Mutating a minibinder against UPF0201 protein DRJ62_00215

The target is UPF0201 protein DRJ62_00215 from Thermoprotei, possibly a single domain of it: MKIRVEAEVRPTEDEDKVKAAVLNIITPSNITFEEREGRRLLIAEASNPEALEKLRWRLRLRQILDTARAVMSSSSSGDRVIFYLHKQAAFMGVVTFCTFEEESPLGAIKVEISGANADDVIDWLAPPTFKGKPIFEREPPR

The starting minibinder is: MSLLEIIFELLKNIKPIDDEDINLAEKLYKKIIKDDDDDDSEDKKFKKALKIVDKVIEKKEKKYQ

In silico complex, binder last:
């Protein structure tokens, strides 16, 4: 499994706050900053599903499993799941999905999970629910 | 947290924030309160705050272009 998270640090944003927003969602093993054509980009990476436990817990805390499942399913293919989170919401510890990266004027947090079956990743993160409760809890995919 | 409190916490992340930005946020907030139900879920309330703040940021970033 490979986890890659990207977030632009816009000129009106504090780099430390963008980093804090990402850390509210995942526990990366590596964080780097890159400059590309005048854009500053935070890149966070991990290779294990334990890095996603904060995200997994927050989806249950706010009871948004059905929304998360729908969004992740719409953007998945084979062994890849890609979704976008509202950057400022993440700073406050809230998972809020964006339909596309530019939905927020500051850009979004792009999360890419690859190298594992997309359906298995989605079932682990956001299982289907009955009466607001997940109908199963699976082990993280390897 | 109230809708207004969420809006102001989100605005604190933007540098620099000026009186024009605050006035726009307050105007949009007053419109939302007038036209909407207070029974909104926490998630729906948070999404309303995000829309207001995104609008303020959008206008602010146009000033810098």
């Amino acid at each position: 499994m490979k986890i890659r998270v990207e977030a632009e640090v816009r000129p009106t944003e504090d780099e430390d706050k963008v980093k804090a927003a990402v850390l509210n969602i995942i526990t990366p093993s590596n964080i780097t900053f890159e400059e590309r054509e005048g854009r500053r980009l935070l890149i966070a990476e991990a290779s294990n599903p334990e890095a996603l436990e904060k995200l997994r817990w927050r989806l249950r805390l706010r009871q948004i499993l059905d929304t998360a499942r729908a969004v992740m399913s719409s953007s998945s293919s084979g062994d890849r799941v890609i979704f976008y989170l509202h950057k400022q919401a993440a700073f406050m510890g809230v998972v809020t999905f964006c339909t596309f990266e530019e939905e927020s004027p500051l850009g979004a947090i792009k999360v890419e999970i690859s190298g594992a079956n997309a359906d298995d990743v989605i079932d682990w993160l956001a299982p289907p629910t009955f009466k607001g409760k997940p109908i199963f809890e699976r082990e993280p995919p390897r | 947290m109230s809708l207004l409190e969420i809006i102001f916490e989100l605005l604190k992340n933007i540098k620099p924030i000026d009186d024009e930005d605050i006035n726009l946020a307050e105007k949009l907030y007053k419109k939302i309160i007038k036209d909407d139900d207070d029974d909104d879920s926490e998630d729906k309330k948070f999404k309303k705050a995000l829309k207001i703040v995104d609008k303020v940021i959008e206008k602010k970033e146009k000033k810098y272009q």

All structures and binding changes described here are predicted by computation, and none has been observed in an experiment.

Step 1. Would E9G and I14M strengthen how the binder grips the target? Prediction: No, binding stays roughly where it was. The binder's Glu9, in helix 1, becomes a flexible glycine, and its loop residue Ile14 becomes a longer, unbranched methionine. The starting design has no dependable placement on the target, and neither does this variant, so there are no contacts to compare. The starting design remains the current lead.

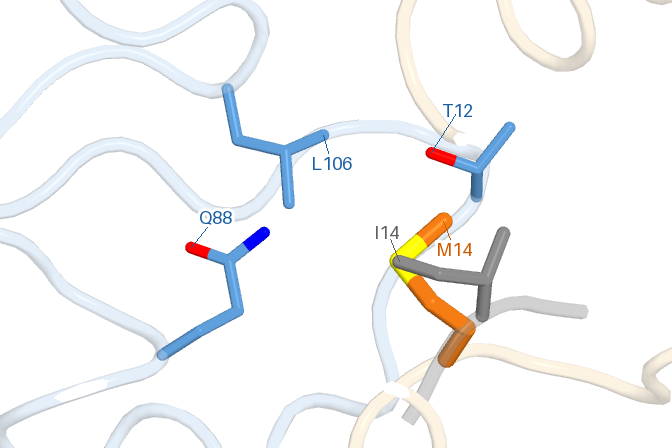
I14M near the target's Thr12, Gln88 and Leu106, with the old side chain in gray, the new one in orange and target residues in blue. The close-ups each come from a single predicted structure, whose polar contacts are dashed; the text follows the consensus of the predictions, so the two can differ.

Step 2. In which direction do M1V and E58Q push binding? Prediction: Nowhere; it stays about level. Valine shortens the binder's first side chain, while glutamine removes the negative charge of Glu58 in helix 3 and keeps its size. The model still cannot settle on how the two proteins meet, and both mutations are dropped.

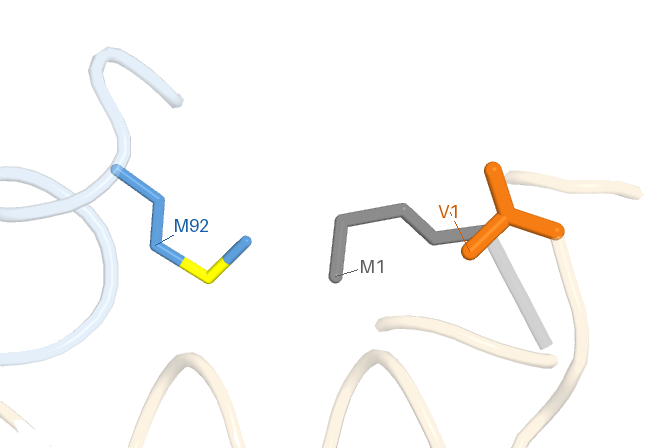
M1V beside the target's Met92.

Step 3. Are K12R and E58L harmful or helpful? Prediction: Neither, apparently. Arginine preserves the positive charge at the binder's position 12 in helix 1, and leucine makes position 58 in helix 3 hydrophobic. The binding mode remains uncertain, so neither can be assigned a partner on the target. The current lead is unchanged.

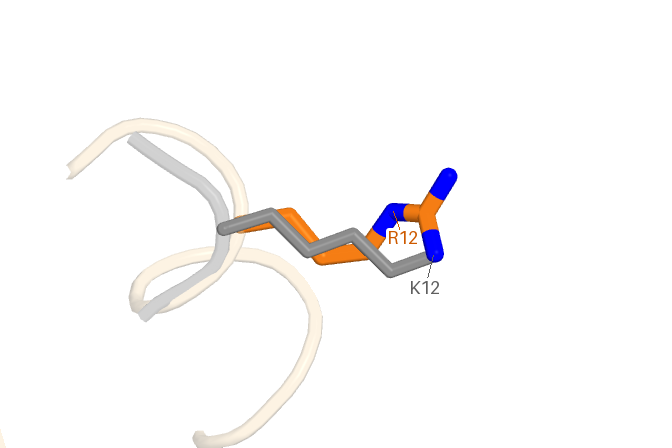
K12R, with no target residue close enough to be drawn.

Step 4. Would K12N and L50Q tighten the binder's hold? Prediction: No, they weaken it. The binder loses a positive charge in helix 1, and Leu50 in helix 3 gives way to a polar amide. With no reliable complex before or after, contacts cannot explain the decline. Losing leucine might remove useful hydrophobic surface or unsettle the helix, but the two mutations are not separated here. Both are discarded.

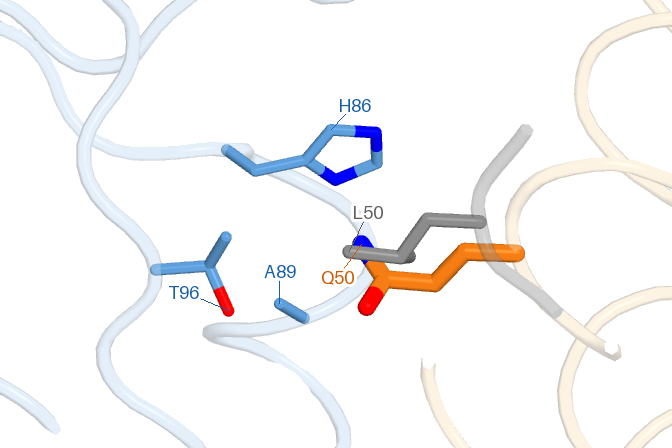
L50Q near the target's His86, Ala89 and Thr96.

Step 5. Which way do N13D and D43G move binding? Prediction: It stays put, more or less. Aspartate adds a negative charge at the binder's position 13 in helix 1 with little change of shape, and glycine removes an acidic side chain from helix 3. The binder still has no clear resting place on the target, and the pair is not kept.

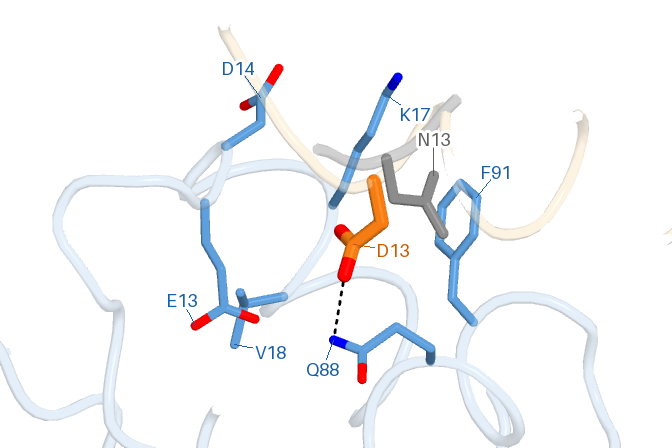
N13D among the target's Glu13, Asp14, Lys17, Val18, Gln88 and Phe91.

Step 6. Do E9D and L10F hurt or help? Prediction: Neither, it seems. These neighbors in the binder's helix 1 keep their general character: the acid gets shorter, and the hydrophobic residue becomes aromatic. The extra bulk brings no convincing docked arrangement, so the starting design continues as the current lead.

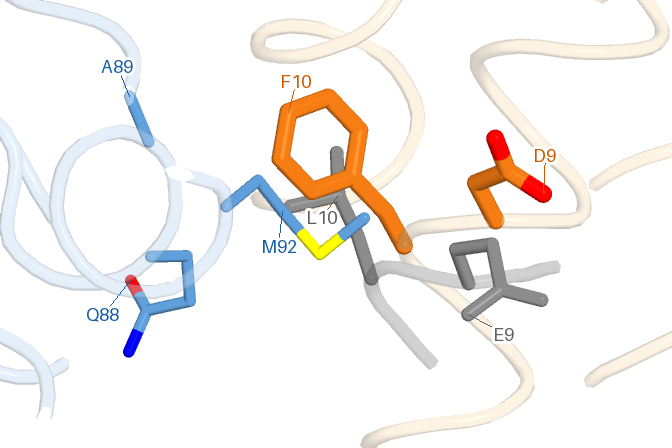
L10F and E9D near the target's Gln88, Ala89 and Met92.

Step 7. Would K15I and L50F strengthen the grip? Prediction: No, binding is about the same. The binder's loop residue Lys15 becomes hydrophobic, and Leu50 in helix 3 gains an aromatic ring. The placement is still unresolved. Set beside step 4, this hints that position 50 accepts another hydrophobic residue more readily than a polar one, although the accompanying mutations differ. Neither change is retained.

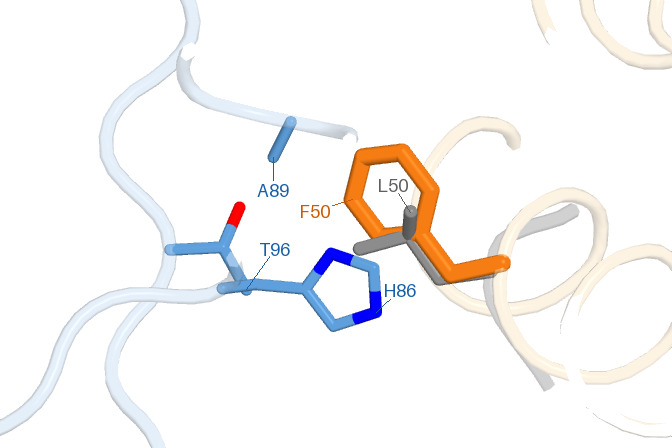
L50F near the target's His86, Ala89 and Thr96.

Step 8. In which direction do L4I and N13D push binding? Prediction: Nowhere to speak of. Both lie in the binder's helix 1, where leucine is exchanged for its isomer and asparagine again for aspartate. No trustworthy interface emerges. Aspartate at position 13 has now appeared in different pairings without an evident benefit, and the current lead stands.

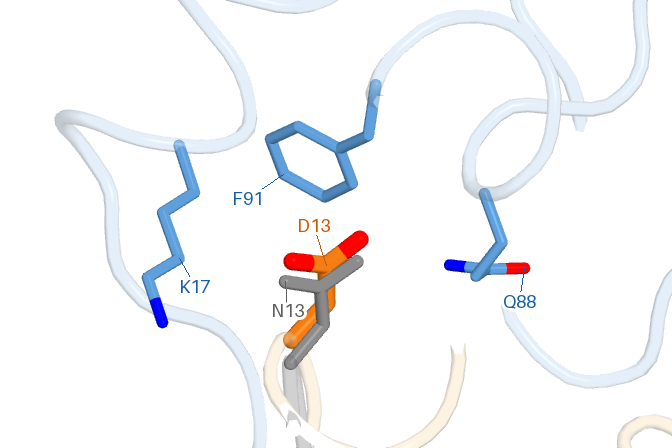
N13D near the target's Lys17, Gln88 and Phe91.

Step 9. Are L50Q and D54F harmful or helpful? Prediction: Harmful, apparently. One turn apart on the binder's helix 3, a hydrophobic residue becomes polar and an acidic one becomes aromatic. There is again no dependable complex from which to read a cause. L50Q is shared with the decline in step 4, which makes it the likelier culprit, though it is never tested alone. The pair is rejected.

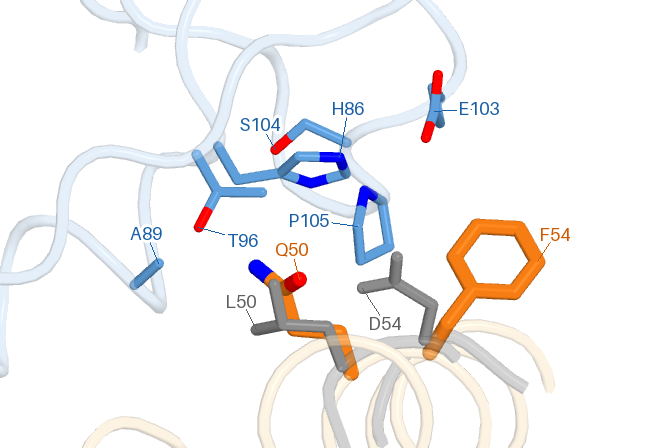
L50Q and D54F near the target's His86, Ala89, Thr96, Glu103, Ser104 and Pro105.

Step 10. Would L10M and N13I strengthen how the binder grips the target? Prediction: Yes, they strengthen binding. The previously unplaced binder now docks confidently. In its helix 1, Met10 rests against the target's Gln88 and Met92. The binder's Ile13 packs against the target's Lys87 and Phe91, and its backbone forms a hydrogen bond with the backbone of the target's Asp14. Isoleucine plausibly suits the aromatic ring and the hydrocarbon stem of lysine better than asparagine or aspartate does, while flexible methionine may find a fit that leucine and phenylalanine do not. The credit belongs to the pair, and both are carried forward in the current lead.

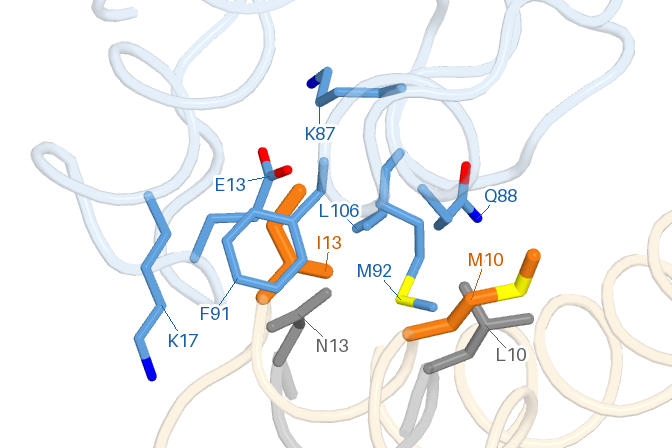
N13I and L10M among the target's Glu13, Lys17, Lys87, Gln88, Phe91, Met92 and Leu106.

Step 11. Which way do I14F and K60I move binding? Prediction: It stays roughly level. In the binder's loop, Ile14 lies against the target's Leu106, and the larger phenylalanine keeps that contact while also reaching the target's Thr12. Position 60 in helix 3 has no lasting contact as either residue. Elsewhere, the binder's Ile13 gains packing with the target's Lys17 and Val18, and the binder's Lys15 gains a hydrogen bond to the backbone of the target's Pro11. However, the binder's Asp54 loses its hydrogen bond to the target's Gln88. These shifts may offset one another, and the mutations are not kept.

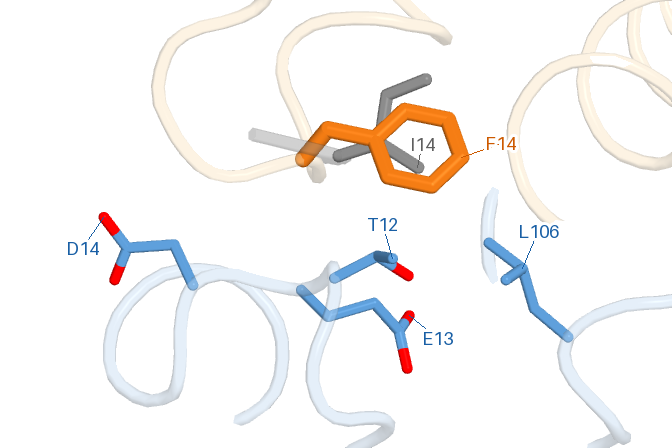
I14F near the target's Thr12, Glu13, Asp14 and Leu106.

Step 12. Are I57K and E61P harmful or helpful? Prediction: Harmful, apparently. Both alter the face of the binder's helix 3 that meets the target. In the current lead, Ile57 nestles against the target's Gln88, Pro105 and Leu106, while the binder's Glu61 forms a salt bridge with the target's Arg10, packs against it and hydrogen-bonds to the target's Thr12. The variant no longer docks reliably. Lysine brings a long, charged side chain to a largely nonpolar patch, and proline both removes the acid and tends to break helices. Either could be responsible, and both are dropped.

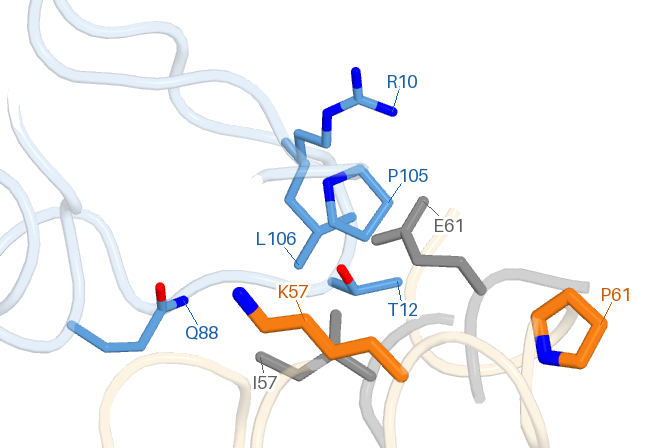
I57K and E61P near the target's Arg10, Thr12, Gln88, Pro105 and Leu106.

Step 13. Would K15Q and D43T improve the binder's hold? Prediction: No, binding stays roughly where it was. Like lysine, glutamine at the binder's loop position 15 packs against the target's Asp14 and makes a backbone hydrogen bond with the target's Thr12, a bond that needs no particular side chain. In helix 3, the binder's Asp43 has a salt bridge with the target's Arg62, which threonine only grazes. The backbone bond between the binder's Ile13 and the target's Asp14 also disappears. The contacts do not explain why these losses cost so little, but the salt bridge seems dispensable. The current lead stays.

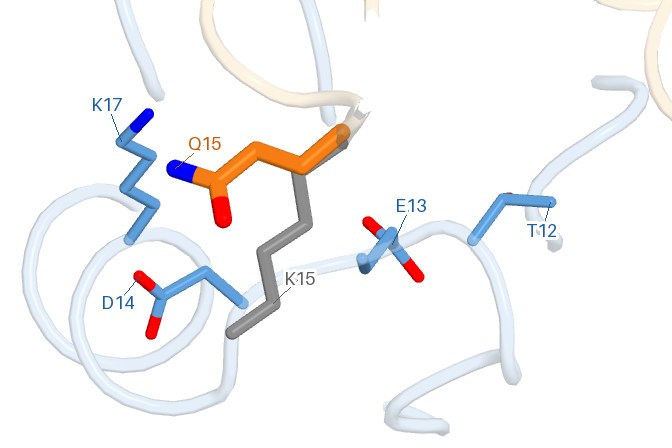
K15Q near the target's Thr12, Glu13, Asp14 and Lys17.

Step 14. In which direction do D18S and K47M push binding? Prediction: Upward. The binder's loop position 18 has no persistent contact with the target as aspartate or serine. Lys47 in helix 3 has none either, and its replacement, methionine, just brushes the target's Arg62 and Thr96. Such light contact explains little. Removing a positive charge near Arg62 might ease repulsion, but an effect of Ser18 on the binder's loop is also possible. Both mutations join the current lead.

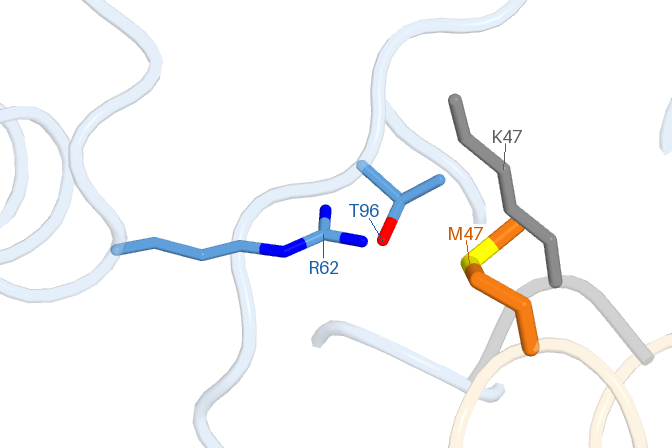
K47M near the target's Arg62 and Thr96.

Step 15. Are D36S and I57T harmful or helpful? Prediction: Helpful, apparently, and by a large margin. The binder's loop position 36 stays clear of the target before and after. In helix 3, Ile57 packs against the target's Gln88, Pro105 and Leu106. Threonine keeps the packing with Pro105 and Leu106 and now hydrogen-bonds to Gln88. Its branched shape, with a methyl and a hydroxyl group, seems well matched to a nonpolar patch bordered by an amide, though Ser36 may contribute too.

The rest of the interface also adjusts. The binder's Met1 gains contact with the target's Met92, and the binder's Lys12 and Ile13 now pack against the target's Lys17. That same Lys12 gives up its backbone hydrogen bond to Lys17 and its contact with the target's Phe91, and the binder's Leu50 leaves the target's Ala89. Both mutations are carried forward.

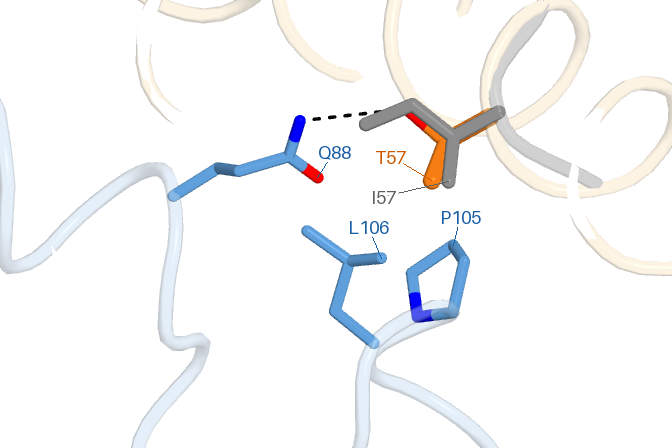
I57T beside the target's Gln88, Pro105 and Leu106.

Step 16. Would I33K and K59R strengthen the grip? Prediction: No, binding is essentially unchanged. Lysine puts a charge in the binder's helix 2, and arginine preserves one in helix 3. Neither position engages the target steadily in either form, which probably accounts for the lack of effect. The current lead is retained.

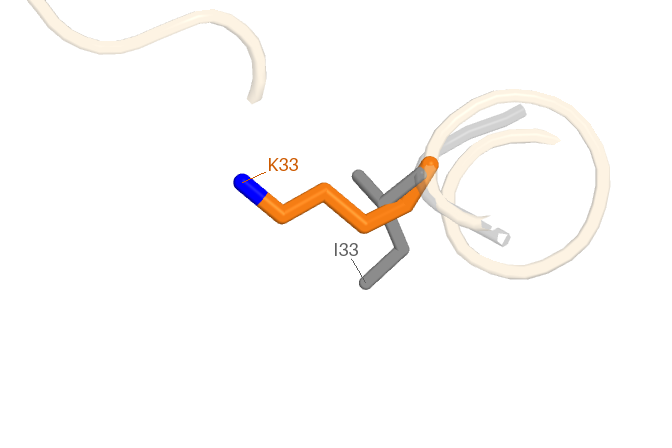
I33K, with no target residue near enough to be drawn.

Step 17. Which way do I6Y and Y64H move binding? Prediction: Steeply downward. In the current lead, Ile6 in the binder's helix 1 only skims the target's Met92, and the binder's Tyr64, late in helix 3, lies against the target's Thr12. After the mutations, the model cannot place the binder with confidence. A bulky tyrosine at position 6 may crowd the interface or the binder's own helices, while the smaller histidine may cover Thr12 less well. Neither is kept.

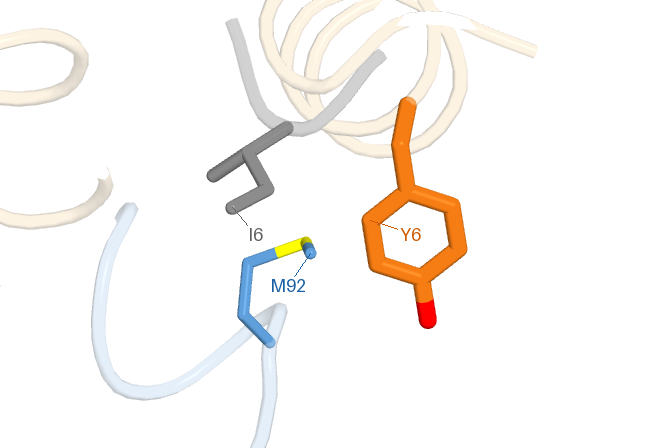
I6Y near the target's Met92, with the variant overlaid on the earlier design's pose.

Step 18. Are I6Y and I14F harmful or helpful? Prediction: Harmful, apparently, and severely so. The binder's Ile6 has only its faint contact with the target's Met92, and its loop residue Ile14 lightly touches the target's Thr12, Glu13, Gln88 and Leu106. With aromatic rings at both positions, a dependable complex is again lost. I14F is tolerated on an earlier lead in step 11, whereas I6Y appears in both steep declines, so suspicion falls mainly on tyrosine. Light contact evidently need not mean room for a larger residue. Both mutations are discarded.

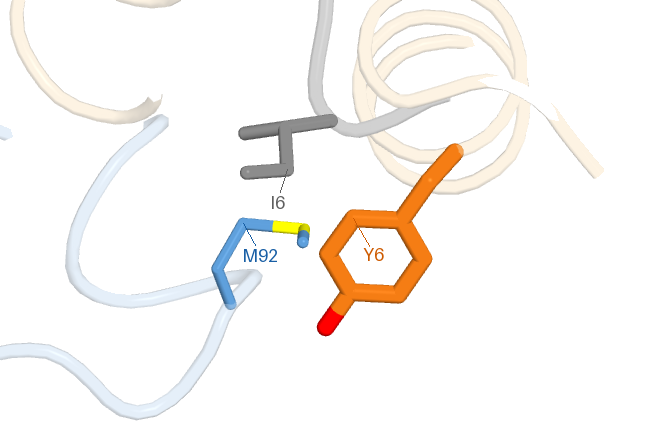
I6Y beside the target's Met92, shown by laying the variant onto the earlier design's pose.

The best design overall comes from step 15 and carries L10M, N13I, D18S, D36S, K47M and I57T. It has a confidently modelled interface and is predicted to bind far better than the start.

Its sequence is: MSLLEIIFEMLKIIKPISDEDINLAEKLYKKIIKDSDDDDSEDKKFMKALKIVDKVTEKKEKKYQ

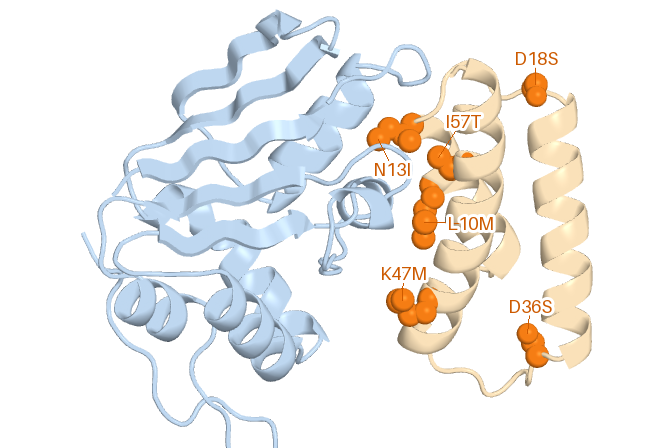
The whole final complex, with the target in pale blue, the binder in pale orange and side chains that differ from the start as orange spheres.

What does this target want from a binder? The predictions favor hydrophobic side chains against its helical stretch from Lys87 to Met92. The binder's Met10 covers Met92, flanked by its Met1 and Glu9, and makes a backbone hydrogen bond to the target's Gln88. The binder's Ile13 packs against the target's Lys17, Val18, Lys87 and Gln88. Backbone bonds join the binder's Ile13 and Lys15 to the target's Asp14 and Thr12, respectively. Lys15 also forms a salt bridge with Asp14, although glutamine seems tolerated in its place.

Along helix 3, the modelled interface begins with nonpolar packing: the binder's Phe46 meets the target's Ala89, Met92 and Val94, its Leu50 meets His86, and its Val53 meets Gln88. Farther along, the predictions favor side chains that both pack and hydrogen-bond. The binder's Asp54 bonds to the target's His86 and its Thr57 to Gln88, and both lie against the target's Pro105. An acid at binder position 61 pairs with the target's Arg10 and bonds to its Thr12, which the binder's Tyr64 also covers. The salt bridge from binder position 43 to the target's Arg62 appears less important.

The predictions argue against tyrosine at binder position 6, glutamine at position 50, and lysine at 57 combined with proline at 61. Because every step changes a pair of residues, these preferences for individual positions remain inferences.